Student: The target is an SMI1/KNR4 family protein from Pseudomonadota: MELGARLPHDYRESMKTDNGGEATIEEDDWELYPIKDNSDRKRLARTCNHIIAETKACFGFGNFPHHALAIASNGLGDQMVFLKESEQFKPEVYVWLHETGEIKLLASSFAKLEKL

The starting nanobody is: EVQLVESGGGLVQPGGSLRLSCAASGRISSNFIMAWYRQAPGKGRELVAGIDNGGGTVYADSVKGRFTISRDNAKNTLYLQMNSLRPEDTAVYYCVAIEYDYIEELEVKIPLDSYWGQGTLVTVSS

Computed backbone of the complex, before any changes:
């Protein structure tokens, strides 16, 4: 049994290297939510886990999927998400469309995005 | 900063017992999973046992019924009681503290960074 539901490896490594920022796919821009950074005590005190806070806020919209973790926003209300299946996050990246509640596959993995 | 120091390793005969201890110092909060990992010669690190803040435990199949993980909150110390030891238990044992965030709505613990001790050697040999 694994300890907890690990974030996809390519995503976790990218955020450890350059936390937050912007990513693009098919010429659409996404603002990545930061993750907690304990690389030193000052950075730990200043960083927050935006993916946790933003995901919790998304559950306030009644149609947000109960198995989704929000990792980015396009500024229009849509969310880039990972989906949990069998107690682990799938490597695929999806978009949750806020106006319709529809979930669409966006990429086969986070590594397919161009991070700026 | 979390600092972890293991002790209790040594040479033991098959069928014997050892108790490993891990003294933790620094900020150990309610959002840490404590665990023992081991690395046998020429092999990768593997999970042996874990314990969360609520006392929930997990064990590798190879050690179930023989090993017991426990924690003394007053002493900030993690333990691994190892009984019925076998030669294949020979390894360096590491104490690990794994920080996580919990998302209640997803019922998920998301591991973040981890802190590792220096390891203590356990040798099971005749």
């Amino acid at each position: 049994m694994e300890l907890g539901a690990r974030l996809p490896h390519d995503y976790r490594e990218s955020m450890k290297t350059d936390n937050g920022g912007e990513a693009t796919i098919e010429e659409d821009d996404w603002e990545l939510y930061p993750i907690k950074d304990n690389s030193d005590r000052k950075r730990l005190a200043r960083t927050c886990n935006h993916i946790i806070a933003e995901t919790k806020a998304c559950f306030g919209f009644g149609n947000f999927p109960h198995h989704a973790l929000a990792i980015a926003s396009n500024g229009l209300g849509d969310q880039m998400v990972f989906l949990k299946e069998s107690e682990q996050f799938k490597p695929e990246v999806y978009v949750w469309l806020h106006e319709t509640g529809e979930i669409k596959l966006l990429a086969s993995s986070f590594a397919k995005l161009e991070k700026l | 900063e979390v600092q972890l120091v293991e002790s209790g390793g040594g040479l033991v005969q098959p069928g014997g017992s050892l108790r490993l201890s891990c003294a933790a110092s620094g900020r150990i909060s309610s959002n840490f999973i404590m665990a023992w990992y081991r690395q046998a010669p020429g092999k990768g690190r593997e999970l042996v046992a874990g314990i969360d803040n609520g006392g929930g435990t997990v064990y590798a199949d190879s050690v179930k019924g023989r090993f017991t993980i426990s924690r003394d909150n007053a002493k900030n110390t993690l333990y691994l009681q190892m009984n019925s030891l076998r030669p294949e238990d020979t390894a360096v044992y590491y104490c690990v503290a794994i920080e996580y965030d919990y998302i209640e709505e997803l019922e998920v613990k998301i591991p973040l960074d981890s802190y590792w001790g220096q390891g203590t050697l356990v040798t099971v040999s005749s």

Where do they meet?

Tutor: The site includes the target's N-terminal loop, Met1 to Leu7, a helix bearing Ile52, Lys56 and Phe59, and the basic Arg12, Lys16 and Lys36. The binder's CDR3 makes most of the contacts. Numbering is sequential, not by an antibody scheme. All structures and mutation effects here are computed, not measured. Each trial is compared with the parent, the best design so far.

Student: What happens with Val108→Ser and Leu112→Gln?

Tutor: The variant is predicted to bind far more weakly. In the parent, Val108 rests against target Ala5 and Lys84, and Leu112 against target Lys36. Polar replacements may spoil that packing, but the variant cannot be placed reliably.

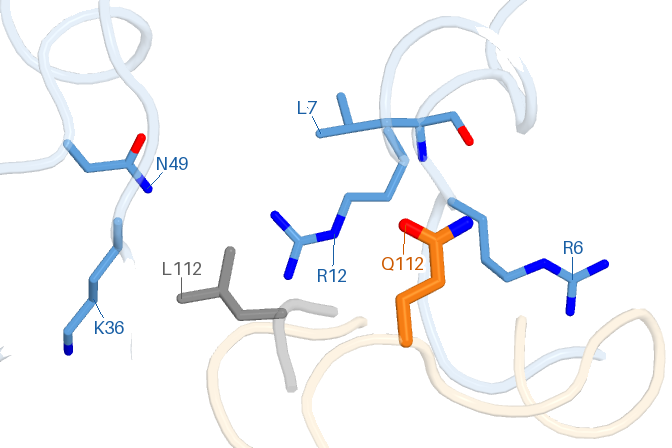
Leu112→Gln is overlaid on the parent's pose, old side chain gray and new orange, with target residues including Arg12 and Lys36 blue. Dashes in these pictures mark polar contacts in a single prediction; a bond that most other predictions lack is treated as absent in the text.

Student: And Glu107→Gly with Lys109→Arg?

Tutor: The calculation disfavors them. Glu107 only grazes target Lys84, and Lys109 bonds backbone to backbone with target Ala5, as arginine also could. No dependable pose emerges, and these contacts don't explain the loss.

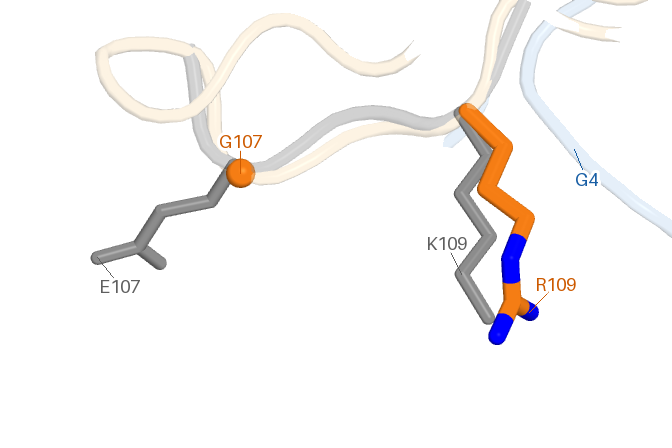
Lys109→Arg and Glu107→Gly are shown with target Gly4.

Student: What about Ala35→Tyr and Asp113→Glu?

Tutor: Predicted binding is much weaker. Ala35 brushes target Leu3, while Asp113 forms a salt bridge with target Lys16 and touches target Asn38. Either larger side chain might fit poorly, though the new arrangement is uncertain.

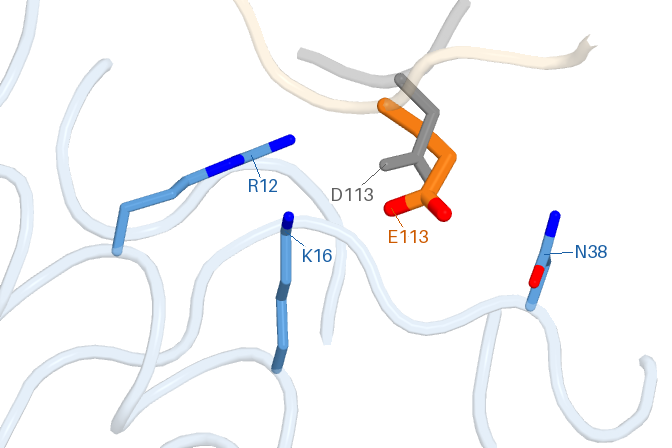
Asp113→Glu is shown with target Arg12, Lys16 and Asn38.

Student: Leu106→Val alone?

Tutor: It is strongly disfavored by the calculation. Leu106 lies against target Phe59, His67, Ala68 and Leu69, and its backbone bonds to target Lys84. Valine yields no trustworthy pose, so this parent's loop may not accommodate the shorter, beta-branched side chain.

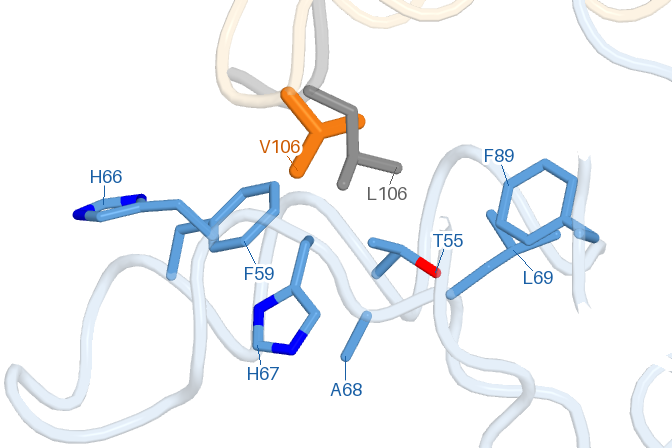
Leu106→Val is shown with target Phe59, His67, Ala68 and Leu69.

Student: Val108→Ile with Lys109→Tyr?

Tutor: Far weaker binding is predicted. Both original residues meet target Ala5, through packing and a backbone hydrogen bond respectively. Extra bulk might disturb that pairing, but the new contacts are unresolved.

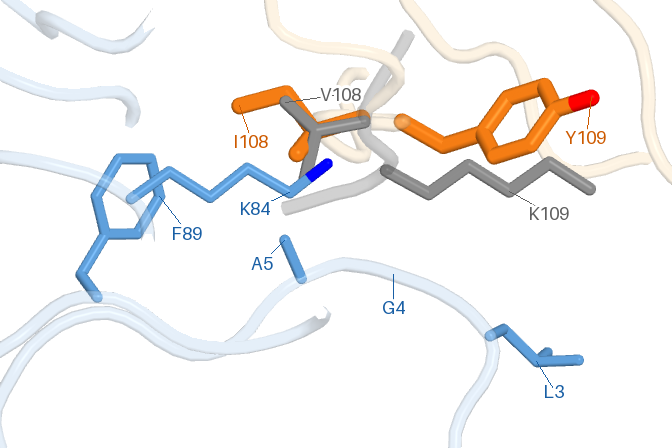
Val108→Ile and Lys109→Tyr are shown with target Gly4, Ala5 and Lys84.

Student: Asp101→His and Glu105→Val?

Tutor: The calculation heavily disfavors the pair. Asp101 hydrogen-bonds to target Asn49 and touches target Ile52, while Glu105 leans on target Phe59. Without a credible new pose, neither mutation can be singled out.

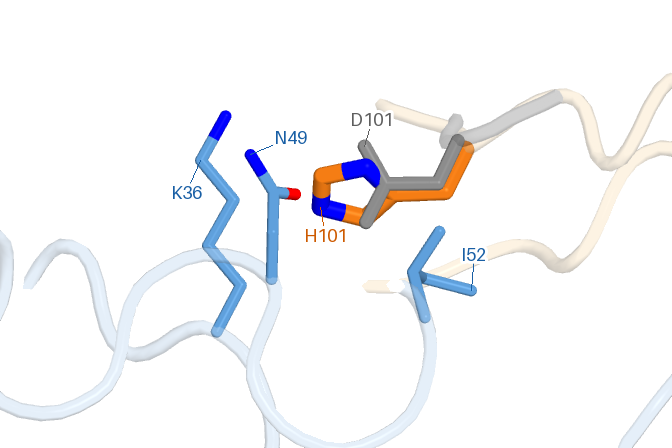
Asp101→His is shown with target Lys36, Asn49 and Ile52.

Student: Lys109→Tyr again, with Ile110→Val?

Tutor: This is expected to bind much more weakly. Ile110 sits among the target's hydrophobic Leu7, Leu69 and Phe89, and the variant has no clear placement. Tyr109 now appears in two large losses, making it a suspect, though neither isolates it.

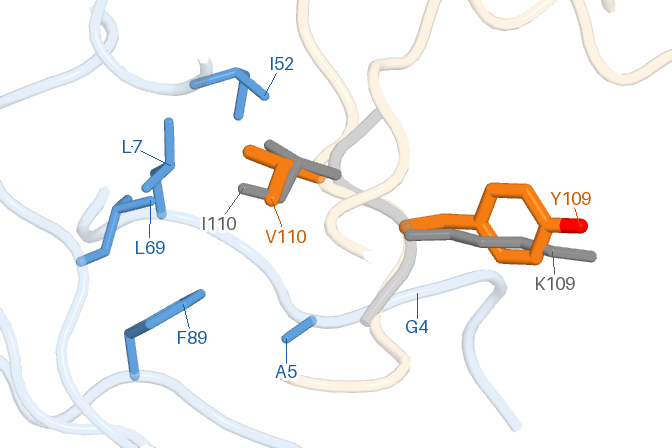
Ile110→Val and Lys109→Tyr are shown with target Ala5, Leu7, Leu69 and Phe89.

Student: Val58→Phe with Tyr102→Thr?

Tutor: Predicted binding weakens. Val58 contacts target Met1, and Tyr102 skims target Lys56. Phenylalanine could crowd the target's N-terminus, but the modelled complex is too uncertain to tell.

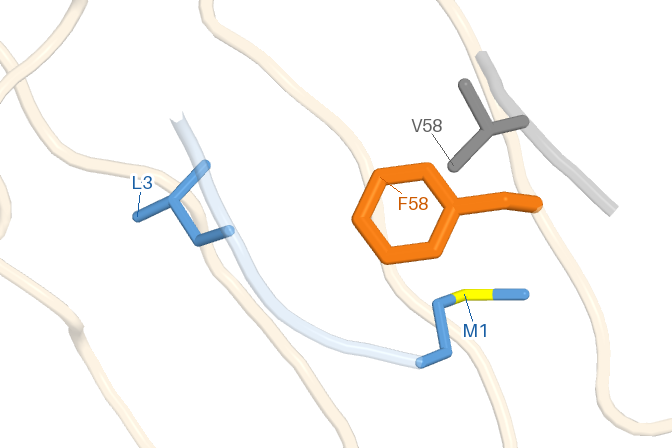
Val58→Phe is shown with target Met1 and Leu3.

Student: What does Pro111→Gln do?

Tutor: The variant is predicted to bind more tightly and becomes the parent. Proline rests on target Gly4 and Arg6. Glutamine hydrogen-bonds to the backbone of target Leu3 and pairs backbone to backbone with target Ala5. Unlike proline, it has a backbone NH and a side-chain amide, which probably suit this loop's available peptide groups.

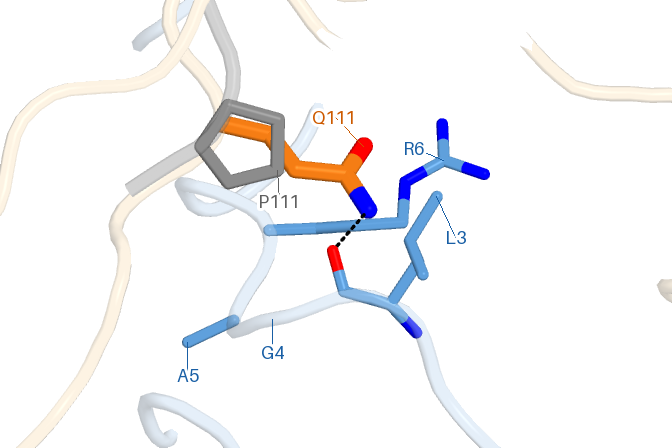
Pro111→Gln is shown with target Leu3, Gly4, Ala5 and Arg6.

Student: Gly56→Ser with Leu106→Gln?

Tutor: The calculation favors them, and both carry forward. Ser56 gains a faint contact with target Met1. Gln106 keeps leucine's contact with target Phe59, meets target His66, and hydrogen-bonds to the target backbone at His66 and Ala68. Elsewhere, binder Glu104 gains a salt bridge to target Lys56, and binder Lys109 and Gln111 bond to the backbones of target Glu2 and Gly4. These polar gains may outweigh some lost packing.

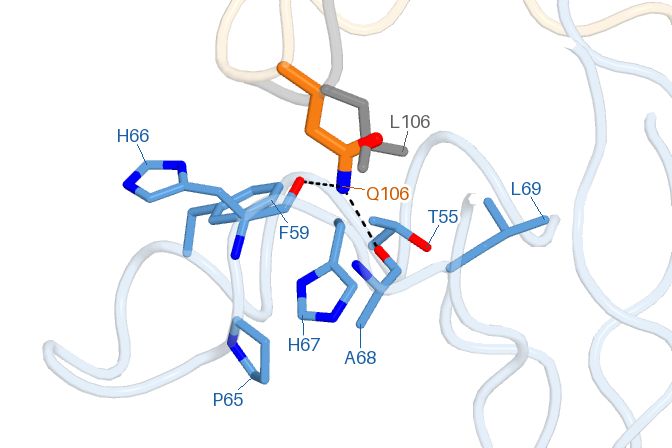
Leu106→Gln is shown with target Phe59, His66 and Ala68.

Student: Asp52→Trp and Glu105→Val?

Tutor: Predicted binding drops sharply. Binder position 52 switches from target Met1 to Leu3, while Val105 retains target Phe59 and adds His66. However, the recently gained bonds to target Glu2 and Gly4 disappear, which may cost more than the new packing returns.

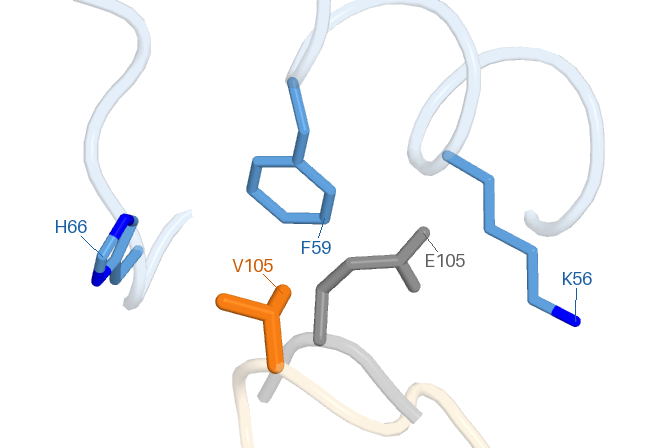
Glu105→Val is shown with target Lys56, Phe59 and His66.

Student: Thr57→Trp with Gln111→Thr?

Tutor: They are strongly disfavored by the calculation. Thr57 hardly reaches target Met1, whereas Gln111 runs along target Leu3 to Arg6. Threonine may be too short for glutamine's hydrogen bonds, or tryptophan too bulky; there is no reliable structure to decide.

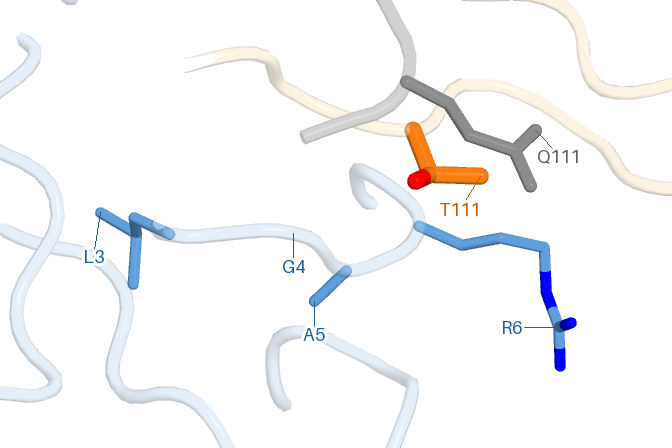
Gln111→Thr is shown with target Leu3, Gly4, Ala5 and Arg6.

Student: Asp52→Trp with Ser114→Asp?

Tutor: That is predicted to bind more weakly. Asp114 loses serine's marginal contacts with target Arg12 and Lys16. Trp52 again meets target Leu3, and the same bonds to target Glu2 and Gly4 vanish. The repetition suggests that tryptophan disturbs pairing with the N-terminal loop.

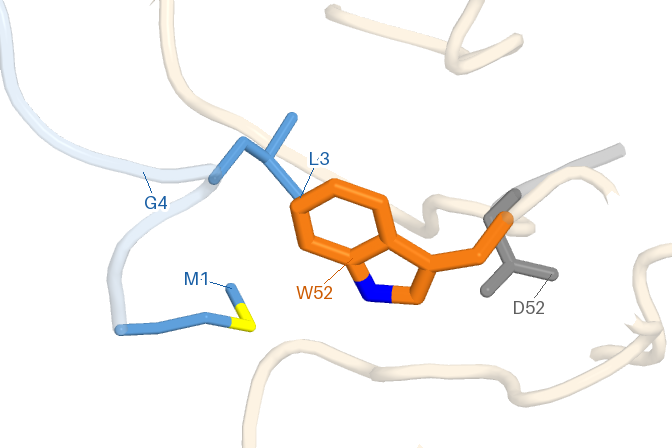
Asp52→Trp is shown with target Met1, Leu3 and Gly4.

Student: Ser56→Thr and Ile110→Val?

Tutor: Predicted binding is essentially unchanged, so the parent stays. Thr56 still grazes target Met1, and valine, like isoleucine, reaches target Leu7, Ile52 and Phe89. This points further toward Tyr109 in the earlier trial containing Val110.

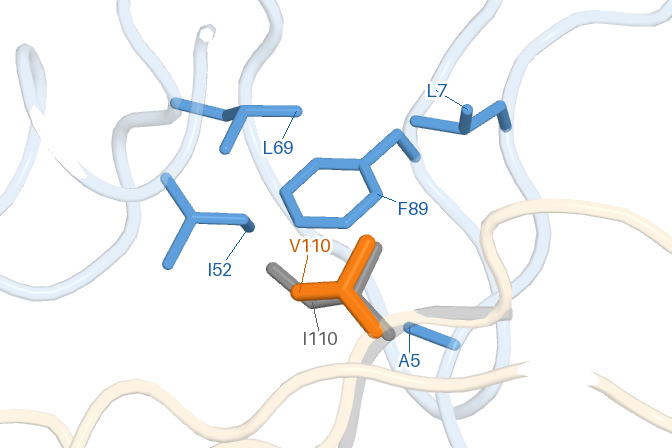
Ile110→Val is shown with target Leu7, Ile52 and Phe89.

Student: Val108→His with Gln111→Met?

Tutor: The calculation disfavors this combination. His108 keeps valine's contact with target Lys84. Met111 preserves the backbone pairing with target Ala5 but loses glutamine's hydrogen bonds to target Leu3 and Gly4. The missing amide is a plausible cause, although histidine may contribute.

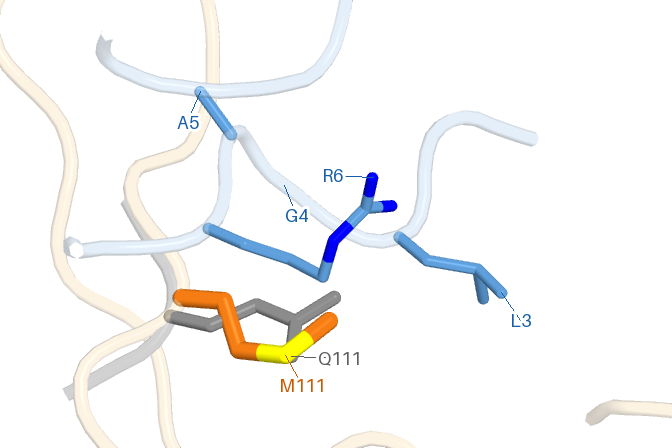
Gln111→Met is shown with target Leu3, Gly4, Ala5 and Arg6.

Student: Gln106→Val with Ile110→Val?

Tutor: Tighter binding is predicted, making this the parent. Val106 stays against target Phe59 and His66 without glutamine's hydrogen bonds, and Val110 keeps isoleucine's partners, so the contacts don't explain the gain. Valine at 106 is strongly disfavored in the starting design, which suggests its effect depends on the surrounding sequence.

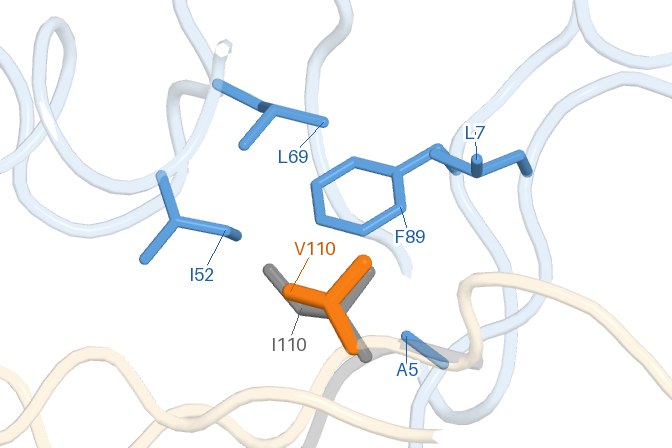
Ile110→Val is shown with target Leu7, Ile52, Leu69 and Phe89.

Student: Tyr100→Thr and Glu107→Gly?

Tutor: The pair is favored by the calculation and kept. Neither old residue holds a steady target contact. Thr100 just brushes target Leu3, Gly107 stays free, and binder Glu105 leaves target Phe59. The contacts offer no clear reason; altered loop shape is one possibility.

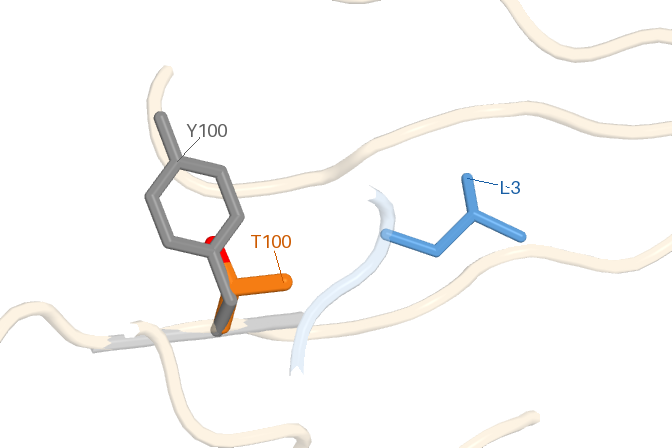
Tyr100→Thr is shown with target Leu3.

Student: Which design comes out best overall?

Tutor: This last parent, predicted to bind far more tightly than the start, with a confidently modelled interface. It carries Gly56→Ser, Tyr100→Thr, Leu106→Val, Glu107→Gly, Ile110→Val and Pro111→Gln: EVQLVESGGGLVQPGGSLRLSCAASGRISSNFIMAWYRQAPGKGRELVAGIDNGGSTVYADSVKGRFTISRDNAKNTLYLQMNSLRPEDTAVYYCVAIETDYIEEVGVKVQLDSYWGQGTLVTVSS

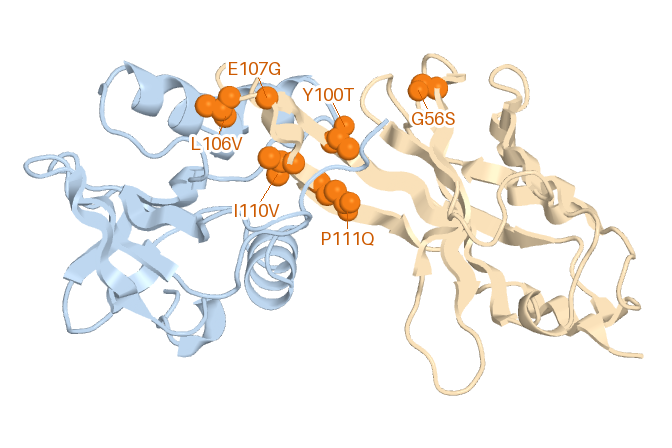
The final complex shows the target pale blue and the binder pale orange, with side chains differing from the start as orange spheres.

Student: So what does this target want from a binder?

Tutor: The predictions favor a CDR3 that hydrogen-bonds along the target's N-terminal backbone through Lys109 and Gln111; glutamine at 111 is the one gain isolated by a single mutation. Binder Ile33, Leu47 and Val58 supply nonpolar cover for target Met1 and Leu3.

They also favor valine or isoleucine at 110 against target Leu7, Ile52 and Phe89, and a residue at 106 that meets target Phe59, its best identity depending on context. The binder's acidic Asp101, Glu104 and Asp113 complement target Lys36, Lys56 and the Arg12/Lys16 pair, respectively.

The calculation disfavors variants with large aromatics at binder positions 35, 52, 57, 58 or 109, polar replacements at 108 and 112, or substitutions of Asp101, Asp113 or Gln111. Those warnings all come from paired mutations, so each is tentative for any one position.